The starting design is an 81-residue minibinder against RsfS, the bacterial ribosomal silencing factor. All structures and binding effects described here are computed, and none has been measured in a laboratory.

Target sequence: MVDSELLVTRAIQIAHDKKAENVKVLDVSERIQIADYFVICTVQNRRQAQAICSEIDYEMKHSKVPKARIEGFDSGWWILLDYDIVVIHVFHEEARDYYDLESLWADATDITERFASALDAPAAKSDDEANRD

Starting design: MSEEIKKILEILRKLKEELEELAEEAGEEKSDKRLTIYVEIPAGDPDEKTPASMYGRSKKEAIERAIKLVENAIKKLEEAQ

Here is the predicted structure of the unmutated complex.
């Protein structure tokens, strides 16, 4: 069974490590079926968006999480990674303003503080550059 | 206003009208499944459209979120004029 809070923690660590900004976590579990959380973050360019998406995809595959449905990868304007119980949104900064996704989910609870340690910690591994392989 | 922005606004306004008609006819019954609506919304570049997944407990809710997404885009473009 996949743990939704672990998924969120992994995703925001990767986004943070790759310098994403304005990371938020919304609890949508009372608003739609199946999904517990949205993760929303902001990037400056297409390459950054694609790198975050690829690293999340890689990490989740190695954790045996079923593959996400991924939308918007080629443009890097708004990338969506849908893991069913967690949906991850990577926005170019202009896209974040243009769509204002959070206003569509204003009745969802912002629970970003629950994950504050993942956002403030240095890369959680003391060996963030792998000295193993 | 650039021709690109005018074209994007025309697309968004037409999409909004179509979604509003769909919402009026959509069922309000809540589902045990996550309902998803896919829309293609023009980005700031008229040559790029971004698929957007909108979710809801009912078809009408998902469509209403899509309407708001389109309204946000229209408002942002109009403010830039």
């Amino acid at each position: 069974m996949v743990d939704s809070e672990l998924l969120v923690t992994r995703a925001i660590q990767i986004a943070h490590d790759k310098k994403a900004e304005n990371v938020k976590v919304l609890d949508v579990s009372e608003r739609i079926q199946i999904a517990d959380y949205f993760v929303i973050c902001t990037v400056q360019n297409r390459r950054q968006a694609q790198a975050i998406c690829s690293e999340i995809d890689y990490e989740m595959k190695h954790s045996k999480v079923p593959k996400a449905r991924i939308e918007g990868f080629d443009s890097g304007w708004w990338i969506l990674l849908d893991y069913d119980i967690v949906v991850i949104h990577v926005f170019h900064e202009e896209a974040r303003d243009y769509y204002d996704l959070e206003s569509l989910w204003a009745d969802a609870t912002d629970i970003t503080e629950r994950f504050a340690s993942a956002l403030d910690a240095p890369a959680a591994k003391s060996d963030d550059e792998a000295n193993r392989d | 206003m650039s021709e690109e922005i005018k074209k994007i606004l025309e697309i968004l306004r037409k999409l909004k009208e179509e979604l509003e008609e769909l919402a009026e006819e959509a069922g309000e019954e809540k589902s045990d499944k996550r309902l998803t609506i896919y829309v293609e919304i023009p980005a700031g570049d008229p040559d790029e459209k971004t698929p957007a997944s909108m979710y809801g407990r009912s078809k009408k809710e998902a469509i209403e979120r899509a309407i708001k997404l389109v309204e946000n885009a229209i408002k942002k473009l109009e403010e830039a004029q």

The binder's second strand lies against the target's strand residues Phe38, Glu71, Trp78 and Asp82. Its second helix covers a largely helical stretch of the target from Asp97 to Trp105, and Arg34, in a binder loop, forms salt bridges with target Asp82 and Asp84. Each trial alters the parent sequence, meaning the best design so far, and is compared with it.

## Trial 1: Y55E and L77K

Binder Tyr55, on the second strand, touches target Ile32, Phe38 and Trp105 and hydrogen-bonds to Asp82. Binder Leu77, on the second helix, meets target Tyr98. Predicted affinity declines sharply, and the variant cannot be placed reliably. Both substitutions put charge against nonpolar surface, so either could be responsible.

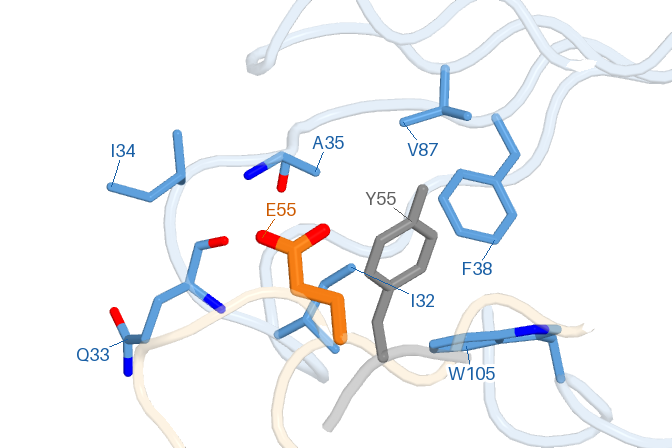
Y55E laid onto the parent's pose near target Ile32, Phe38 and Trp105, with the old side chain gray, the new one orange and target residues blue. Throughout, dashed lines are the polar contacts of just the one model drawn; the discussion ignores those that don't recur across predictions.

## Trial 2: Y55P and R57A

Proline replaces the same tyrosine, and alanine replaces binder Arg57, a loop residue resting against target Arg31 and Ile32. With these substitutions, binding is expected to go down steeply. No dependable arrangement emerges. Proline removes the aromatic ring and may distort the strand, while alanine has little reach.

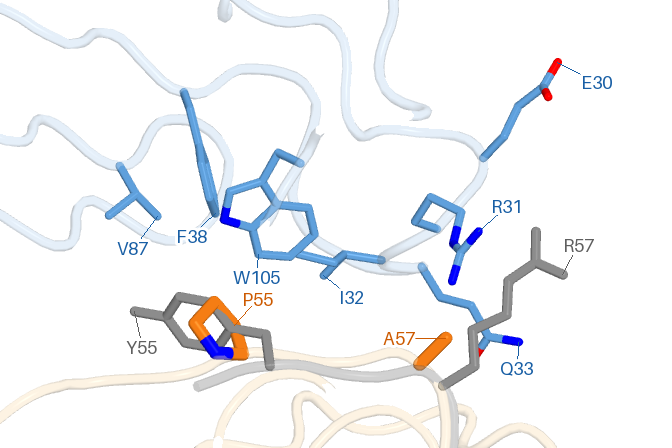
Y55P and R57A beside target Arg31, Ile32, Phe38 and Trp105.

## Trial 3: A43R and E48I

In a binder loop, Ala43 touches target Trp77 and Glu48 grazes target Ser75. Relative to the parent sequence, modelled binding deteriorates. Arg43 keeps the tryptophan contact and Ile48 finds no lasting partner, so the contacts do little to explain the loss.

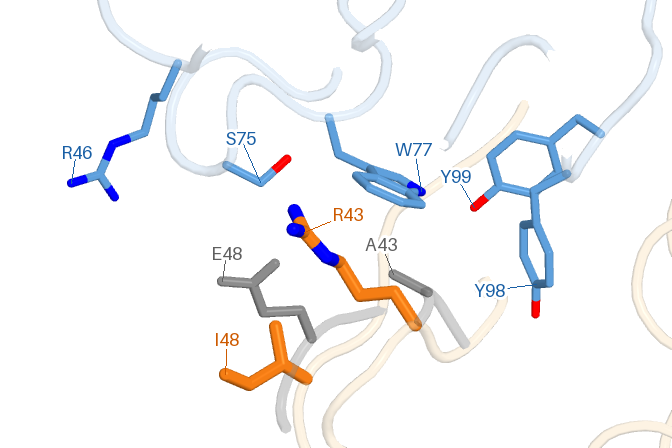
A43R and E48I near target Arg46, Ser75 and Trp77.

## Trial 4: R65L

Binder Arg65, on the second helix, lies against target Trp105 and hydrogen-bonds to the backbone of target Leu104. The predicted direction for binding is downward. Leu65 touches both residues, but its side chain cannot make that bond, and binder Tyr55 loses contact with target Trp105. Either loss may contribute.

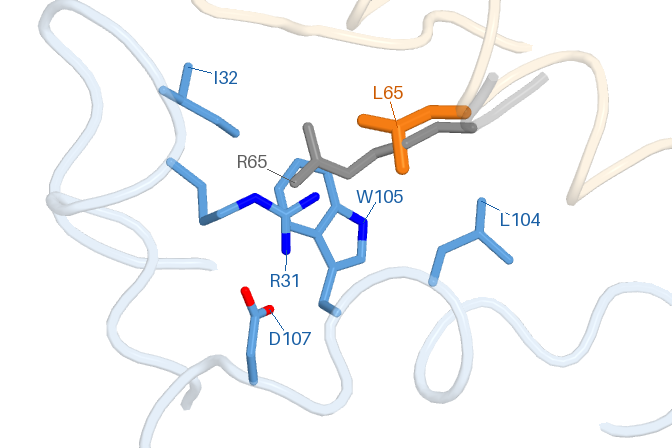
R65L beside target Leu104 and Trp105.

## Trial 5: G56Y

Binder Gly56, on the second strand, only brushes target Ile32. Per the model, binding moves far downward, leaving no trustworthy placement. There may be no room for a ring here, or the backbone may need a conformation that glycine adopts more easily.

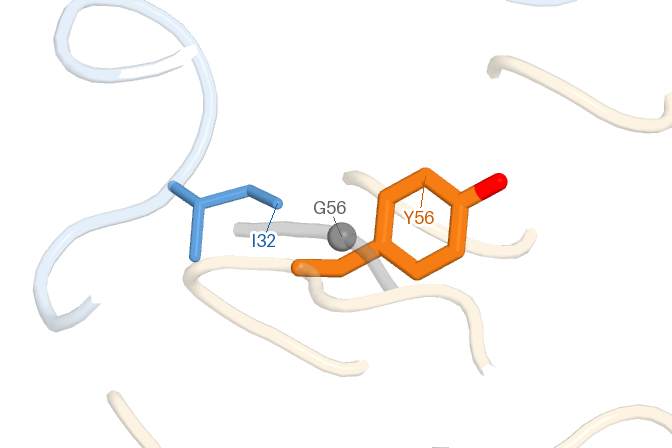
G56Y next to target Ile32.

## Trial 6: Y55L

Leucine replaces binder Tyr55, which contacts target Ile32, Phe38, Asp82 and Trp105. Computed affinity falls far below the parent's, and the binding geometry becomes uncertain. Because leucine is also hydrophobic, this single substitution suggests that the site needs the size or flat shape of a ring.

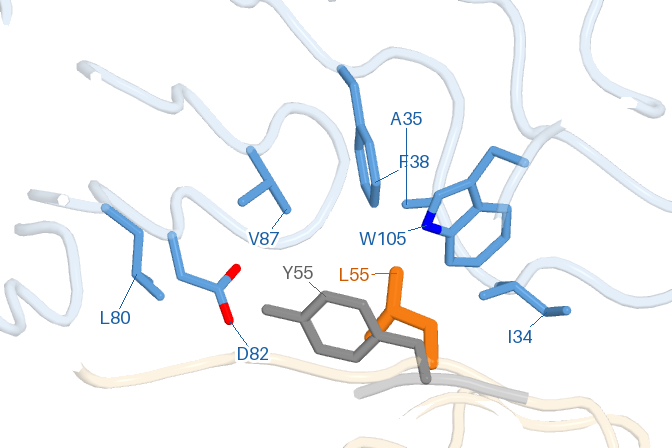
Y55L among target Phe38, Leu80, Asp82, Val87 and Trp105.

## Trial 7: S53V and M54P

On the binder's second strand, Ser53 hydrogen-bonds to target Glu71 and Met54 touches target Leu104. If both are replaced, predicted binding drops steeply. Neither new residue holds a contact. Valine lacks the hydroxyl and proline suits strands poorly, so both are plausible causes.

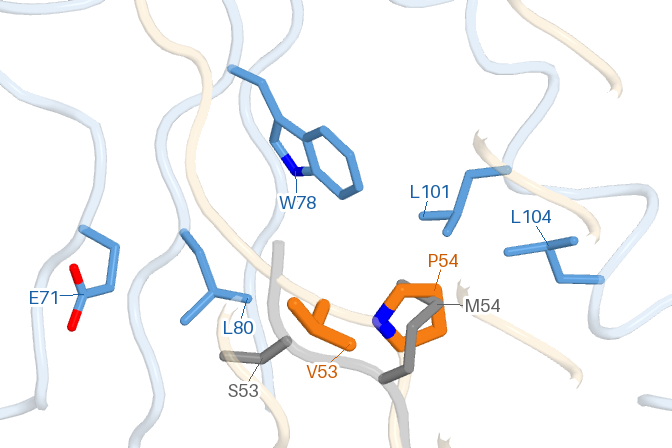
S53V and M54P near target Glu71, Trp78 and Leu104.

## Trial 8: T50F and A52L

Earlier on that strand, binder Thr50 and Ala52 rest on target Trp77 and Trp78, respectively. Compared with the parent sequence, modelled binding weakens. Phe50 reaches both tryptophans and Leu52 stays on target Trp78, but binder Met54 and Lys76 lose contacts. The added bulk may shift the rest of the interface.

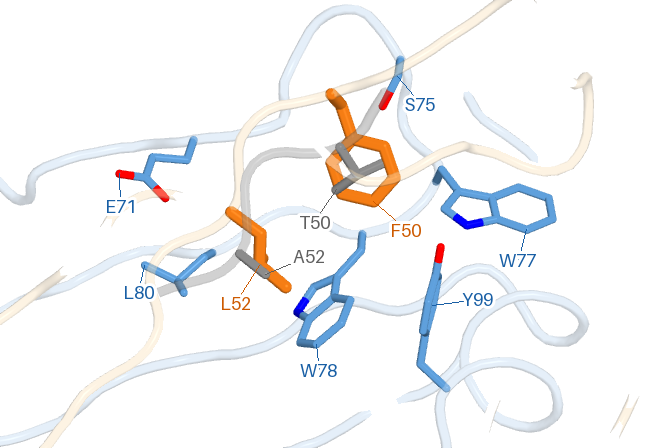
T50F and A52L against target Trp77 and Trp78.

## Trial 9: A52V and N72H

Binder Ala52 touches target Trp78, while Asn72, on the binder's second helix, hydrogen-bonds to target Ser103 and the backbone of Tyr99 and Asp100. Predicted binding shows no clear direction, and the parent sequence stays. Val52 keeps its contact, and His72 bonds to target Asp100 and the backbone of Tyr98. One polar network may be standing in for another.

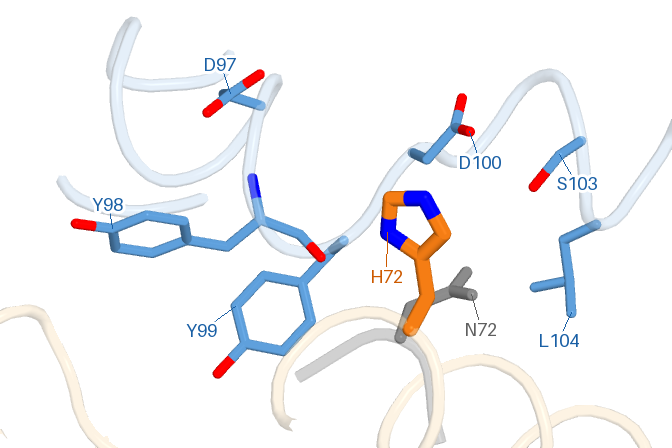
N72H beside target Tyr98, Asp100 and Ser103.

## Trial 10: I41E and K76I

Binder Ile41, on the first strand, meets target Tyr99, and binder Lys76, on the second helix, lies along target Asp97 and Tyr98. The model moves binding sharply downward and gives no reliable complex. Burying a carboxylate beside an aromatic ring could be costly, as could removing a positive charge beside an aspartate.

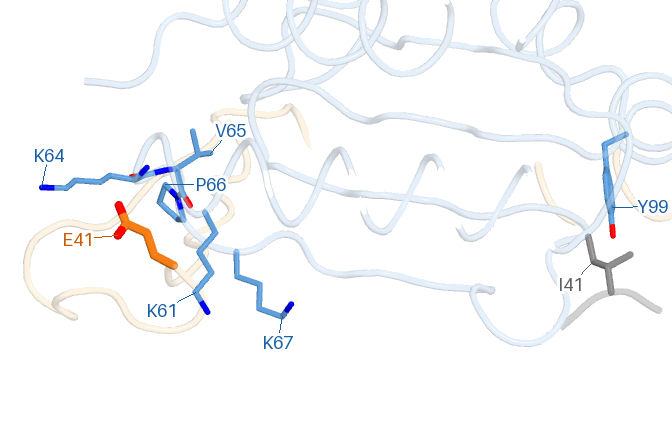
I41E laid onto the parent's pose, with target Lys61, Lys64, Lys67 and Tyr99.

## Trial 11: K49R

Binder Lys49, on the second strand, has no persistent contact with the target. Predicted affinity improves, and K49R enters the parent sequence. Arg49 has no steady partner either, although binder Pro51 now touches target Glu71 and Gly72. The effect may be indirect, through the seating of the strand.

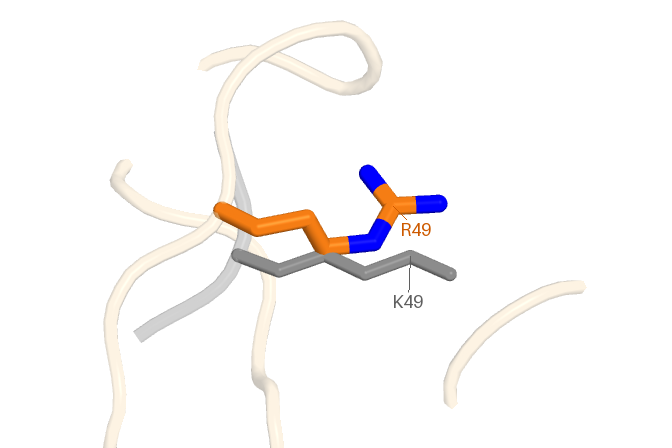
K49R, with no target residue close enough to be drawn.

## Trial 12: Y55S and K76N

In the new parent, binder Tyr55 touches target Ile32, Phe38 and Trp105, while binder Lys76 touches target Tyr98 and forms a salt bridge with Asp97. With both replaced, binding is expected to go down greatly. Ser55 loses hold of the target, and Asn76 keeps only a hydrogen bond to the backbone of target Asp97. Losing the ring probably matters, and losing the salt bridge may add to it.

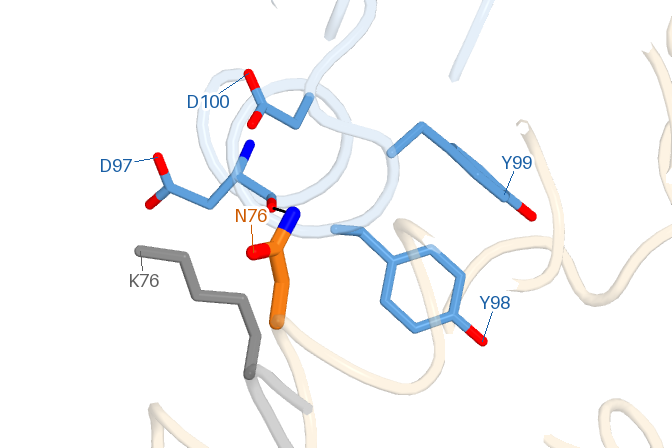
K76N beside target Asp97 and Tyr98.

## Trial 13: S53T and R65L

Binder Ser53 bonds to target Glu71, and binder Arg65 engages target Trp105 and the backbone of Leu104. Relative to the parent sequence, computed binding improves, and both substitutions are carried forward. Thr53 touches target Leu80, Leu65 touches target Leu104 and Trp105, and binder Tyr55 regains its bond to target Asp82. R65L alone is unfavorable in trial 4, so threonine's extra methyl group may supply the gain, or leucine's effect may depend on S53T or K49R.

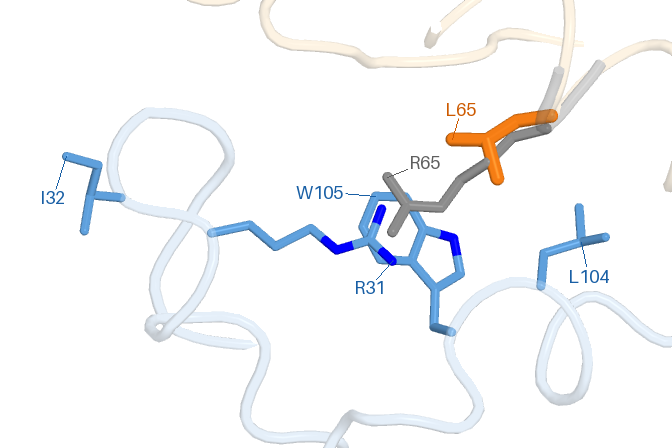
R65L near target Arg31, Leu104 and Trp105.

## Trial 14: Y38T and Y55F

Binder Tyr38, on the first strand, bonds to target Arg69 and touches Glu71. Binder Tyr55 now contacts target Phe38, Leu80 and Val87 and bonds to Asp82. The predicted direction for binding is upward, and both substitutions join the parent sequence. Phe55 keeps the nonpolar contacts and adds target Ile32, Thr38 only skims target Glu71, and binder Thr53 now bonds to that glutamate. The hydroxyl at position 55 appears dispensable, though neither substitution can be credited alone.

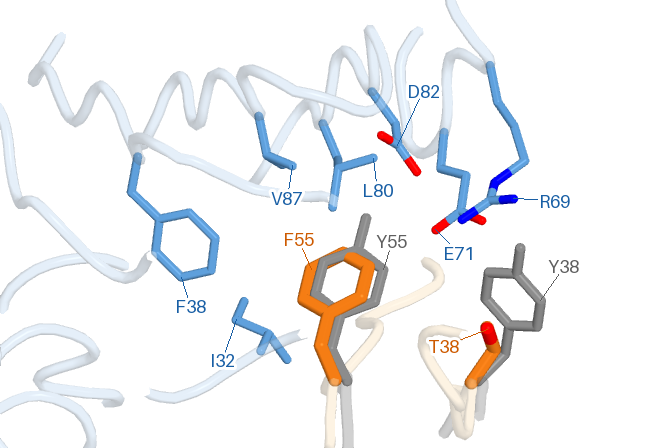
Y55F and Y38T with target Ile32, Phe38, Arg69, Glu71, Leu80 and Val87.

## Trial 15: N72K

Binder Asn72 lies against target Tyr99, bonding to its backbone and to target Ser103. Per the model, binding moves downward. Lys72 keeps the serine bond and reaches target Leu104 but loses the tyrosine, while binder Met54, Lys68 and Ala73 also lose contacts. Lysine may be too long for this close approach.

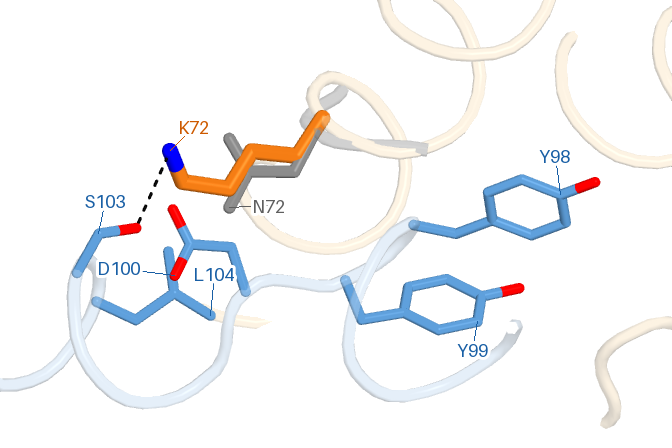
N72K beside target Tyr99, Ser103 and Leu104.

## Trial 16: F55L and N72K

Binder Phe55 sits among target Ile32, Phe38, Leu80 and Val87, and binder Asn72 links target Tyr99 and Ser103. Predicted affinity declines sharply. Leu55 retains only target Phe38, while Lys72 behaves much as before. The loss exceeds that of N72K alone, suggesting again that leucine underfills the aromatic site.

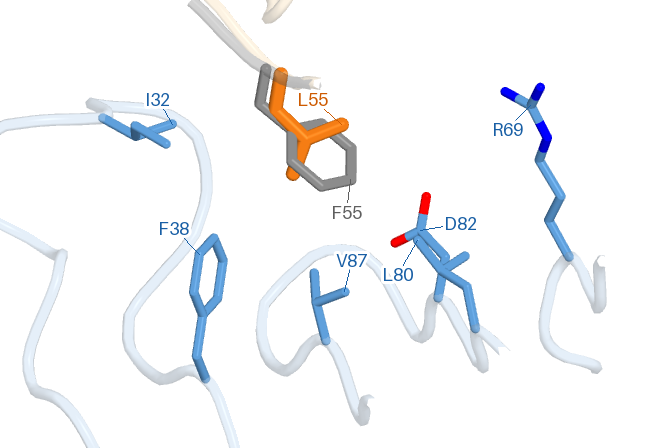
F55L among target Ile32, Phe38, Leu80 and Val87.

## Trial 17: L65R and N72K

Binder Leu65 rests on target Trp105, and binder Asn72 again starts out bonded to target Tyr99 and Ser103. If both substitutions are applied, modelled binding goes down. Arg65 keeps the tryptophan contact but approaches the like charge of target Arg31, and Lys72 loses the tyrosine. N72K alone also lowers predicted binding, so arginine's share is unclear.

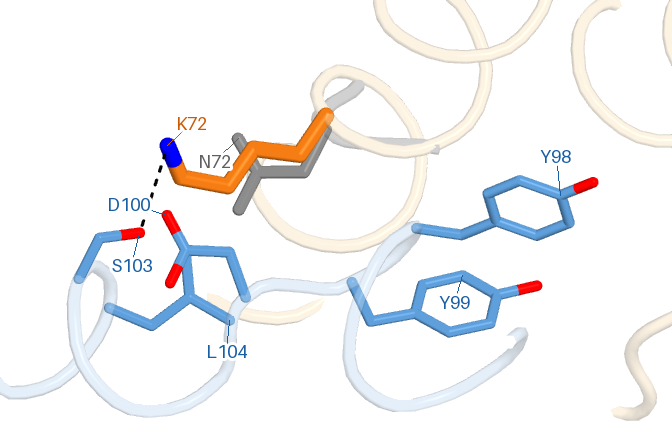
N72K near target Tyr99, Ser103 and Leu104.

## Trial 18: P42Y

Binder Pro42, on the first strand, hydrogen-bonds through its backbone to target Trp77. Relative to the parent sequence, predicted binding deteriorates severely, with no credible docked structure. Proline's rigidity may position that backbone, or tyrosine may simply crowd the interface.

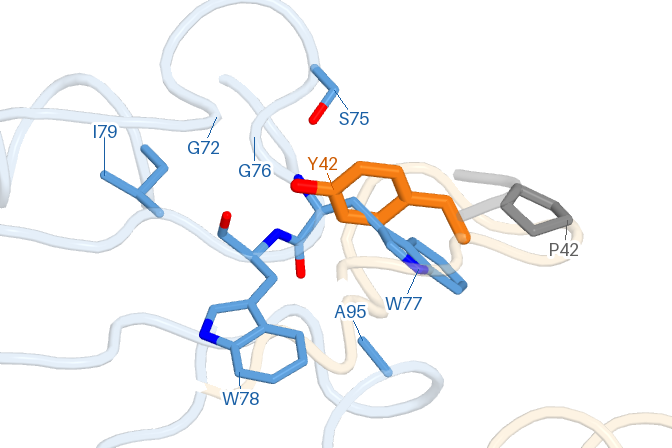
P42Y laid onto the parent's pose near target Ser75, Trp77 and Trp78.

## The resulting design

The best design is the one from trial 14, carrying Y38T, K49R, S53T, Y55F and R65L. It is predicted to bind far better than the start, and its interface is modelled with confidence.

Final sequence: MSEEIKKILEILRKLKEELEELAEEAGEEKSDKRLTITVEIPAGDPDERTPATMFGRSKKEAIELAIKLVENAIKKLEEAQ

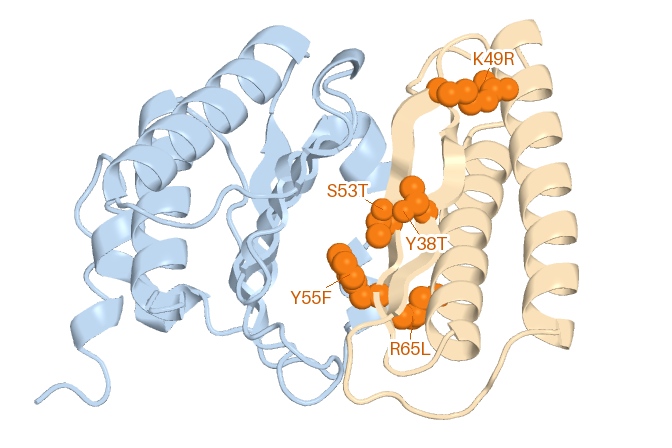
The whole final complex, with the target pale blue, the binder pale orange and side chains that differ from the start as orange spheres.

## What RsfS wants from a binder

The predictions most clearly favor an aromatic ring at binder position 55, facing target Ile32, Phe38, Leu80 and Val87. Along the same strand, they favor a small residue at 52, a small hydroxyl-bearing one at 53 and glycine at 56. Arginine at 49 helps without an evident direct contact.

On the binder's helix, the predictions favor asparagine at 72, with histidine tolerated alongside A52V, while leucine at 65 is favored only in combination. The best model also keeps binder Ile41, Leu69, Ala73 and Leu77 against the aromatic surface of target Trp78, Tyr98 and Tyr99, and binder Arg34 and Lys76 paired with target aspartates, though none of these is tested alone.

The predictions disfavor losing the ring at binder position 55, tyrosine in place of Pro42 or Gly56, and lysine at 72. With less certainty, since the evidence comes from paired substitutions, they also disfavor proline at 54, added bulk at 50 and 52 together, and charge at 41 or 77.